# Mutating a nanobody against a YchJ-like protein

The starting design is a nanobody modelled with its framework, CDR1 and CDR2 against a target helix and its CDR3 reaching toward neighbouring strands. The target is a YchJ-like middle NTF2-like domain-containing protein from the PVC group.

Target sequence: MHQKCLCHSNKPYEDCCKPFHLETQYPDPVQLMRSRFSAYALGLVNYIIETTHKEHPDFKKDLDVWKEEIEFFCEATEFVNLKIMEKEIFQTQANVTFIAYLKQDGNSIKLFEKSLFLKENERWLYHSGQVELLK

Starting nanobody: QVQLVESGGGLVQAGGSLRLSCAASGFTLSSYDAWWYRQAPGKEREWVAAISPNGSIIWYADSVKGRFTISRDNAKNTVYLQMNSLKPEDTAVYYCNVKQRLITSNGKSYWGQGTQVTVSA

Backbone model:
């Protein structure tokens, strides 16, 4: 049985996010958004940290604390669905707009975000996002 | 004005107890994960306990499991840390932190200023 990727692309994990999680390929901005979503769903904490831009407010000196915070979030959250709404990709910047469907403590959450990605040393990194909770 | 304010720290003898409180004002805690951290002199900050919004998921660091209890009262907008059987190695500044559960880690996060706990032999 082949598992569908938890980024909700409807592709097998092996043909979708796995190469990015193993770092044998670098994702483009949309692939980066999808692979971070599936990384959260799989509890791949190091992938989240390694794909976060150094200017991100949550980039912390205390790495072990940050890892455990991400682990707690992953345990407490079901990652139900992901829909990419829009993308704007420039040479060194990109915006990806998406809706994430989460469940926490039995409550459904619909999260709308416009994410900013920056390219450094030929690698896209997550920088920041403007977030809104939808009804 | 958004604030988290810790209280309840102090000096206590080994084997004693303290209860820390973390009260939020200017926002509602009920949708936030709550964490207690501590930092001893010359050491890096470490997490101590965490609790989900409705309390269904609770974590403790191994060093405090069985001695510390995290709880929350969302109606009072407050998080608690009951610390029993205190040891000198529990001496630290204790910080309350709350985090909005968002996939992007860009959710709101607030820190208190910390409260000193000192455990004498």
């Amino acid at each position: 049985m082949h598992q569908k990727c938890l980024c909700h692309s409807n592709k097998p994990y092996e043909d979708c996010c796995k190469p990015f999680h193993l770092e044998t390929q670098y994702p483009d901005p949309v692939q980066l958004m999808r692979s971070r979503f599936s990384a959260y769903a799989l509890g791949l904490v190091n992938y989240i940290i390694e794909t976060t831009h150094k200017e991100h407010p949550d980039f912390k000196k205390d790495l072990d604390v940050w890892k455990e915070e991400i682990e707690f979030f992953c345990e407490a959250t079901e990652f139900v669905n992901l829909k990419i709404m829009e993308k704007e990709i420039f040479q060194t910047q990109a915006n990806v707009t998406f809706i994430a469907y989460l469940k926490q403590d039995g409550n459904s959450i619909k999260l709308f975000e416009k994410s900013l990605f920056l390219k450094e040393n030929e690698r896209w990194l997550y920088h920041s996002g403007q977030v809104e909770l939808l009804k | 004005q958004v604030q988290l304010v810790e209280s309840g720290g102090g000096l206590v003898q080994a084997g004693g107890s303290l209860r820390l409180s973390c009260a939020a004002s200017g926002f509602t805690l009920s949708s936030y994960d709550a964490w207690w951290y501590r930092q001893a002199p010359g050491k890096e900050r470490e997490w101590v306990a965490a609790i989900s919004p409705n309390g269904s998921i609770i974590w403790y660091a191994d060093s405090v499991k069985g001695r510390f209890t995290i709880s929350r009262d969302n109606a009072k907008n407050t998080v608690y840390l009951q610390m029993n059987s205190l040891k000198p190695e529990d001496t630290a500044v204790y910080y309350c932190n709350v985090k909005q559960r968002l996939i992007t880690s860009n959710g709101k996060s607030y820190w208190g200023q910390g409260t000193q706990v000192t455990v004498s032999a």

Every structure and binding outcome here is predicted, not measured. Numbering runs sequentially along each chain, without an antibody scheme, and residues belong to the nanobody unless marked as the target's.

Asp33, Trp35, Ala50, Ile57 and Trp59 gather around target Phe72, while Lys99 forms a salt bridge with target Glu69. CDR2 hydrogen-bonds to target Asp105, and Ile103 in CDR3 sits among target Phe37, Tyr40, Phe73, Phe79 and Leu111.

1. Problem: What does N54Y/I57T/I103L do to the starting design? Solution: The variant is predicted to bind more tightly and becomes the current lead. Tyr54 adds contact with target Asn107, and Thr57 keeps isoleucine's partners. Leu103 trades target Phe73 and Leu111 for Phe98. Target Asp105 gains hydrogen bonds from Ser52 and Gly55 but loses its salt bridge with Arg101. No single mutation can take the credit.

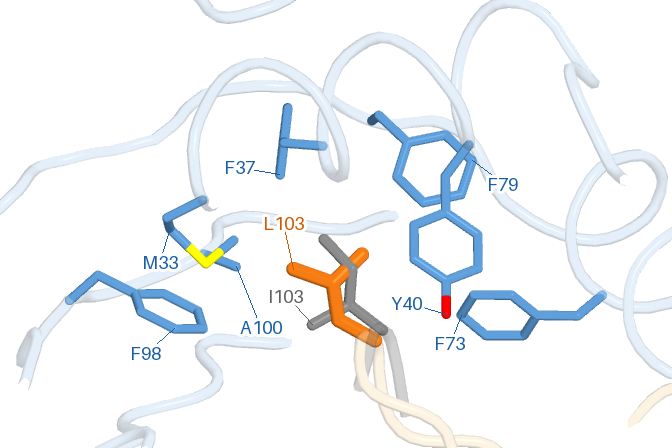
I103L is shown with the old side chain gray, the new one orange, and target residues, including Phe37, Tyr40 and Phe98, blue. The close-ups each come from a single predicted structure, whose polar contacts are dashed; the text goes by what most predictions agree on, which may be fewer bonds.

2. Problem: How does L103D fare? Solution: It is expected to be a weaker binder, so leucine stays. Aspartate still touches target Tyr40 but loses the backbone hydrogen bond to it, along with the phenylalanine contacts. A negative charge probably suits neither this aromatic pocket nor nearby target Glu113.

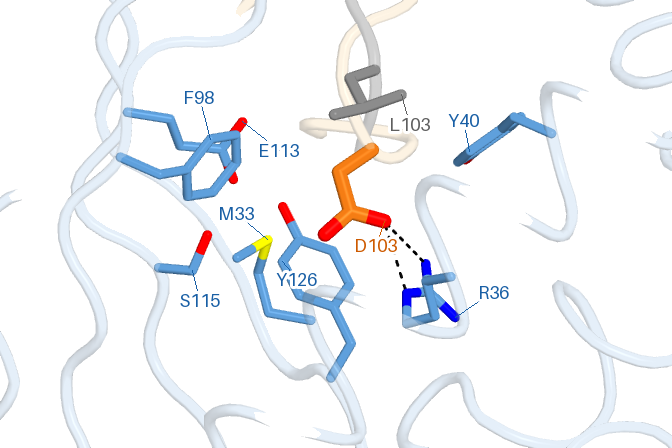
L103D is shown with target Tyr40, Phe98 and Glu113.

3. Problem: What follows from G107F in CDR3? Solution: Tighter binding is predicted, making this the current lead. Glycine had no stable partner, whereas phenylalanine rests against target Val131 on a strand. The added nonpolar contact plausibly explains the gain.

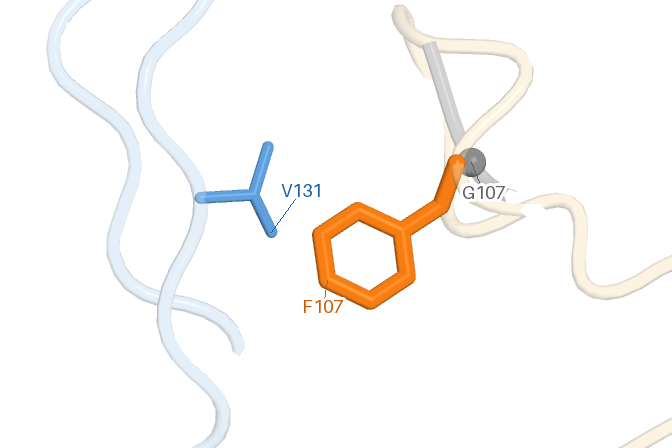
G107F is shown with target Val131.

4. Problem: What about S52T/G55F/S56G/L103R? Solution: This variant is predicted to bind far more weakly and is dropped. It cannot be placed reliably on the target, so its contacts are unknown. Arginine may be unwelcome in leucine's aromatic pocket, but the CDR2 mutations also replace residues that hydrogen-bonded to target Asp105.

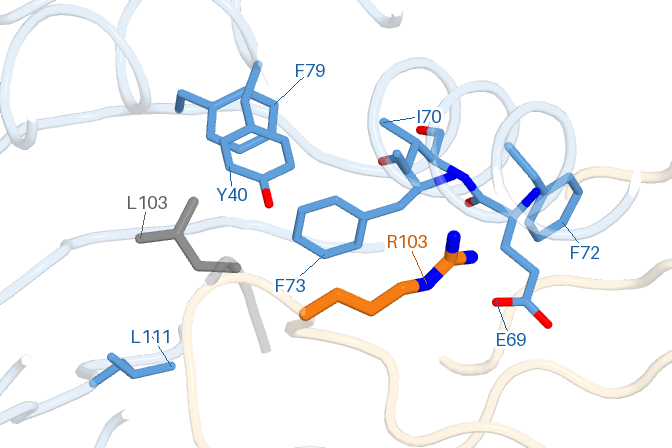
L103R is laid onto the earlier design's pose, with target Tyr40, Phe73 and Phe79.

5. Problem: How does L102P/L103F/N106P compare with the current lead? Solution: It is expected to be a weaker binder and is set aside. Phe103 touches more of the pocket than leucine did, and Pro106 meets target His56, but Pro102 gives up target Leu111 and Leu133. That loss, crowding by the ring, or the prolines' backbone constraints could outweigh the added contacts.

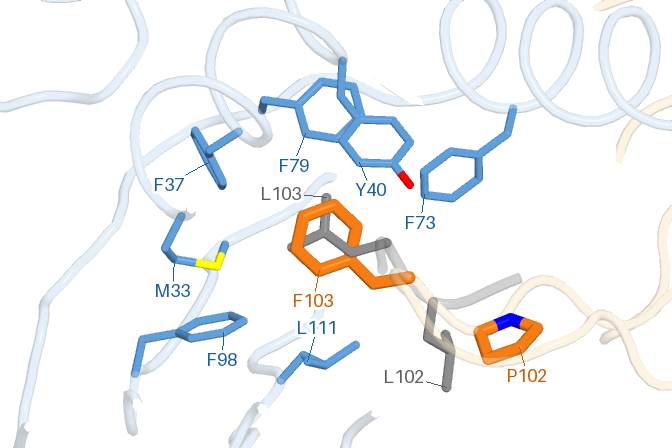
L103F and L102P are shown with target Phe37, Tyr40, Phe98 and Leu111.

6. Problem: What happens with P53T/Y54Q in CDR2? Solution: The pair is predicted to bind more tightly and joins the current lead. Proline only grazed target Gln104 and Asp105, whereas Thr53 makes a backbone hydrogen bond to the latter. Gln54 keeps target Asp105 but releases Asn107. Replacing proline frees a backbone NH, which may help, although this round does not separate the mutations.

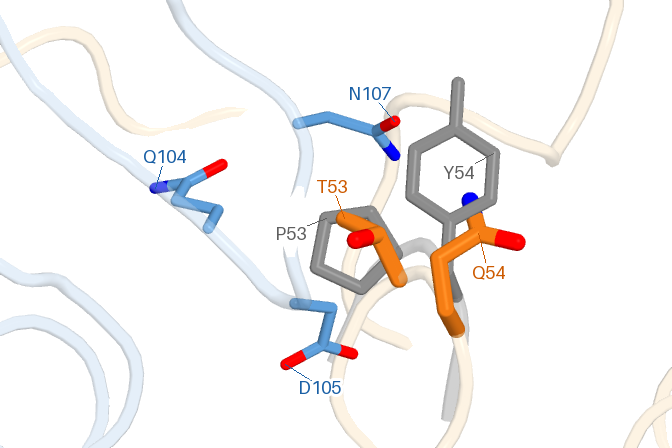
P53T and Y54Q are shown with target Gln104, Asp105 and Asn107.

7. Problem: What does S56G do alone? Solution: Predicted binding is about the same, and serine stays. Glycine loses some contact with target Asp105 but preserves the backbone hydrogen bond, suggesting that the serine side chain contributes little.

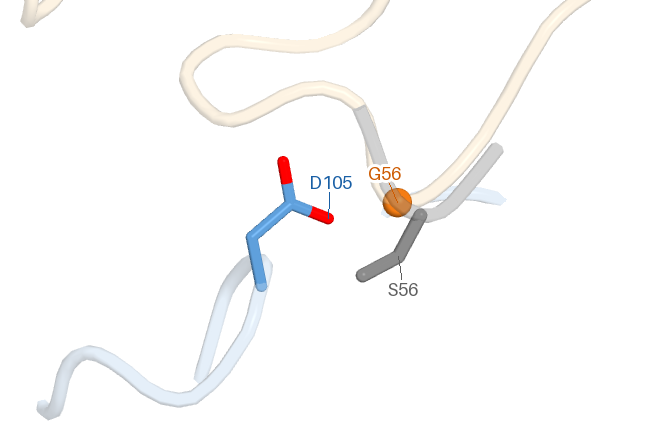
S56G is shown with target Asp105.

8. Problem: Where does D33E/N106T leave the design? Solution: It is expected to bind about as well, so the current lead stands. Glu33 lies against target Phe72 as aspartate did, and Thr106 only brushes target Asp58. Tyr37 gains a hydrogen bond to target Glu69 while Leu103 loses target Phe73, perhaps an even trade.

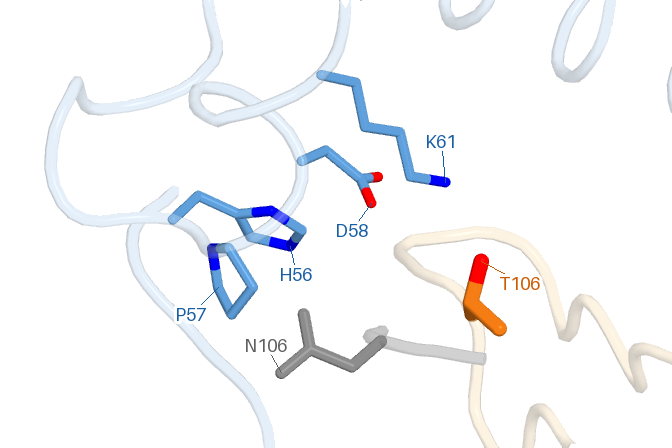
N106T is shown with target His56, Pro57, Asp58 and Lys61.

9. Problem: And L103M/N106T? Solution: Little change in binding is predicted, and neither mutation is kept. Methionine, flexible and nonpolar, retains much of leucine's aromatic contact and the backbone hydrogen bond to target Tyr40. Thr106, unlike the unattached asparagine, hydrogen-bonds to target Lys61, without evident net benefit.

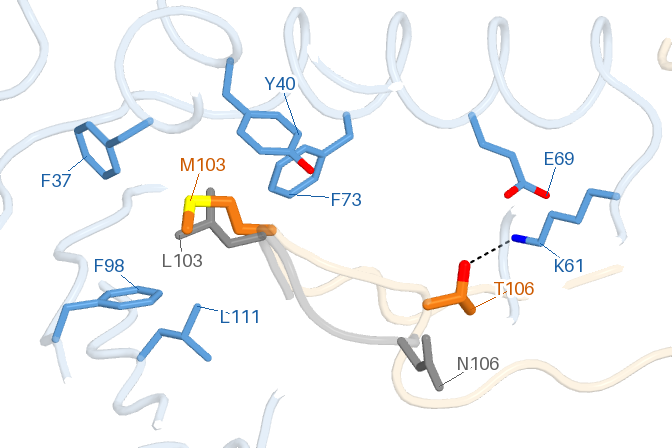
L103M and N106T are shown with target Phe37, Tyr40, Lys61 and Phe98.

10. Problem: What comes of S52G/T53D/L102T/T104I? Solution: A far weaker binder is expected, and the current lead remains. Positions 52 and 53 lose their hydrogen bonds to target Asp105, and Asp53 puts a like charge beside it. Thr102 exchanges target Leu111 and Leu133 for Val131, while Ile104 lacks the hydroxyl to bond with target Glu113. Several of these changes probably contribute.

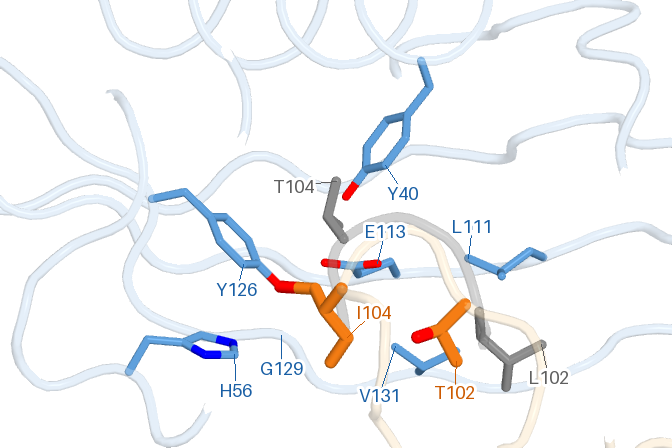
T104I and L102T are shown with target Leu111, Glu113, Tyr126 and Val131.

11. Problem: What is the effect of S105R in CDR3? Solution: Predicted binding is essentially unchanged, so serine is retained. Arginine surrenders a hydrogen bond to target Glu113 and merely skims target His56, Asp58 and Gly129. Contacts gained by Thr104 with target Glu113 and by Phe107 with target Val131 may compensate.

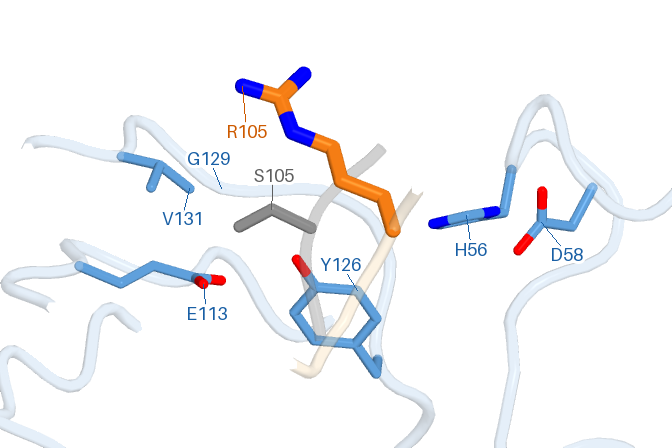
S105R is shown with target His56, Asp58, Glu113 and Gly129.

12. Problem: How does R101I/L102V/N106H/K108D fare? Solution: It is expected to be a stronger binder and becomes the current lead. Ile101 gives up the salt bridge arginine had formed with target Asp58, keeping target Phe73 and adding Ile109. Val102 keeps target Leu111 and swaps Leu133 for Val131. Previously unattached positions now engage: His106 meets target His56 and Pro57 and makes a backbone hydrogen bond to target Asp58, while Asp108 forms a salt bridge with target Lys61 despite nearby target Glu69. This broader CDR3 footprint may explain the group's gain.

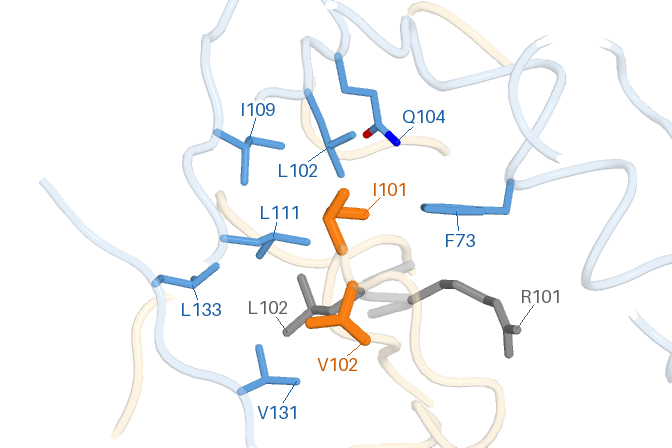
R101I and L102V are shown with target Phe73, Ile109, Leu111 and Val131.

13. Problem: What does W35R/S56H/D108E bring? Solution: The variant is predicted to bind more weakly and is discarded. In CDR1, Arg35 gains a salt bridge with target Glu68 but loses tryptophan's contact with target Phe72. His56 lacks serine's side-chain hydrogen bond to target Asp105, and Glu108 lets go of target Lys61. Trp47 and Trp59 also lose hydrogen bonds to the helix. The new charge pair apparently cannot repay these losses.

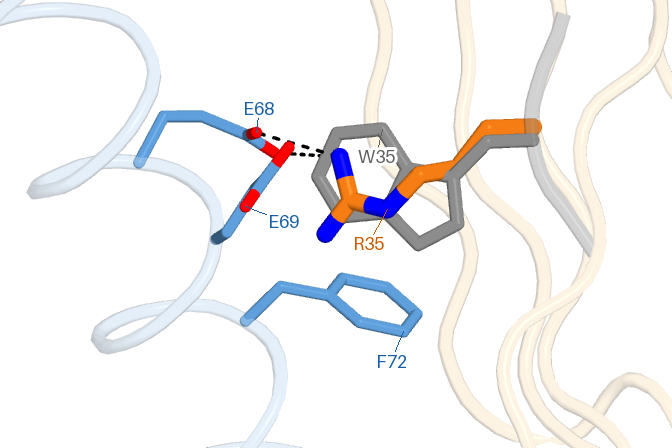
W35R is shown with target Glu68, Glu69 and Phe72.

14. Problem: What happens with I101P/L103K? Solution: Much weaker binding is predicted, so neither mutation is kept. The nanobody shifts, and Lys103 lies outside the aromatic pocket, pairing with target Asp58 close to target Lys61. Pro101 touches target Gln104 instead of Phe73 and Ile109. The cost of burying a charge is a plausible cause, though proline may also reshape the loop.

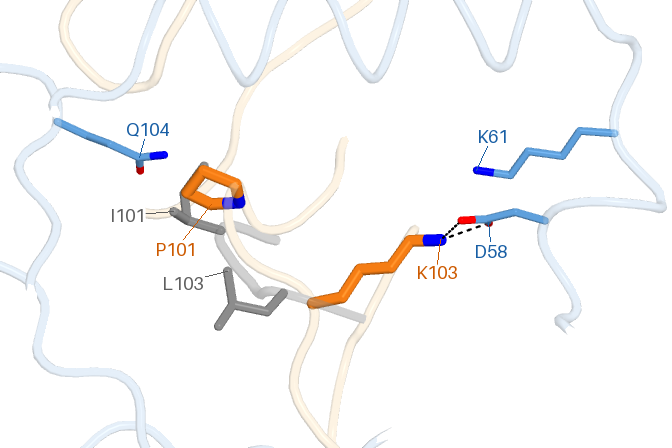
L103K and I101P are shown with target Asp58, Lys61 and Gln104, the old binder laid onto the new pose.

15. Problem: How does S56K/I101F/T104S compare? Solution: It is expected to be a weaker binder, leaving the current lead in place. Phe101 trades target Ile109 for target Phe79, Leu102 and Leu111. Meanwhile Val102 loses target Leu111, and Leu103 loses target Phe73 and Phe79, suggesting that the ring competes with its neighbours. Lys56 drops the side-chain hydrogen bond to target Asp105, while Ser104 still touches target Tyr126.

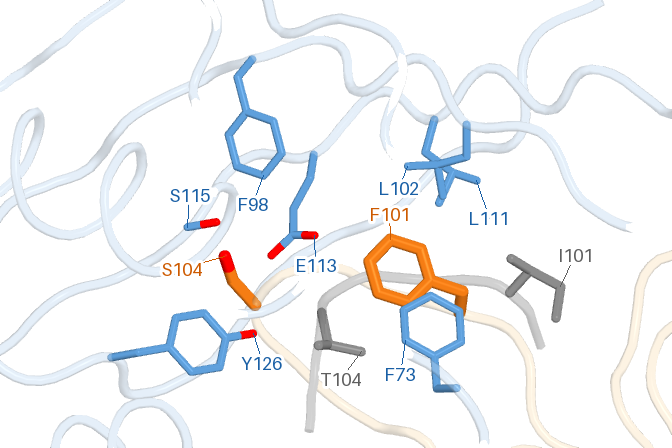
I101F and T104S are shown with target Phe73, Leu102, Leu111 and Tyr126.

The best design comes from round 12 and is predicted to bind far more tightly than the start, with an interface modelled with confidence. It carries P53T/N54Q/I57T/R101I/L102V/I103L/N106H/G107F/K108D.

Final nanobody: QVQLVESGGGLVQAGGSLRLSCAASGFTLSSYDAWWYRQAPGKEREWVAAISTQGSTIWYADSVKGRFTISRDNAKNTVYLQMNSLKPEDTAVYYCNVKQIVLTSHFDSYWGQGTQVTVSA

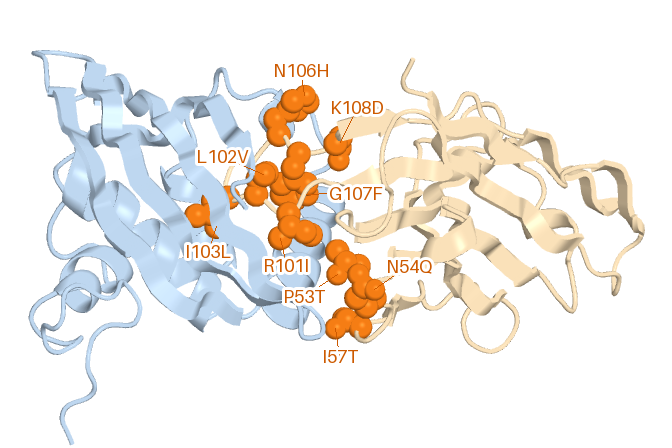
The final complex shows the target in pale blue, the binder in pale orange, and side chains that differ from the start as orange spheres.

What does this target want? The predictions favor a medium-sized nonpolar side chain, such as leucine or methionine, at position 103 in the aromatic pocket, with aliphatic neighbours at 101 and 102. They favor keeping Trp35 and Trp59 against target Phe72, and a CDR2 backbone that hydrogen-bonds to target Asp105 through positions 53 to 56. Phe107 helps as a single mutation, although its contact with target Val131 does not persist in every model. His106 and Asp108 suit the target's loop residues Asp58 and Lys61, but their support comes from a combined change.

The clearest thing to avoid is charge at 103, shown alone for aspartate and alongside other mutations for lysine and arginine. Combined mutations also argue, less firmly, against proline at 101 or 102, phenylalanine at 101 or 103, and an acidic side chain beside target Asp105.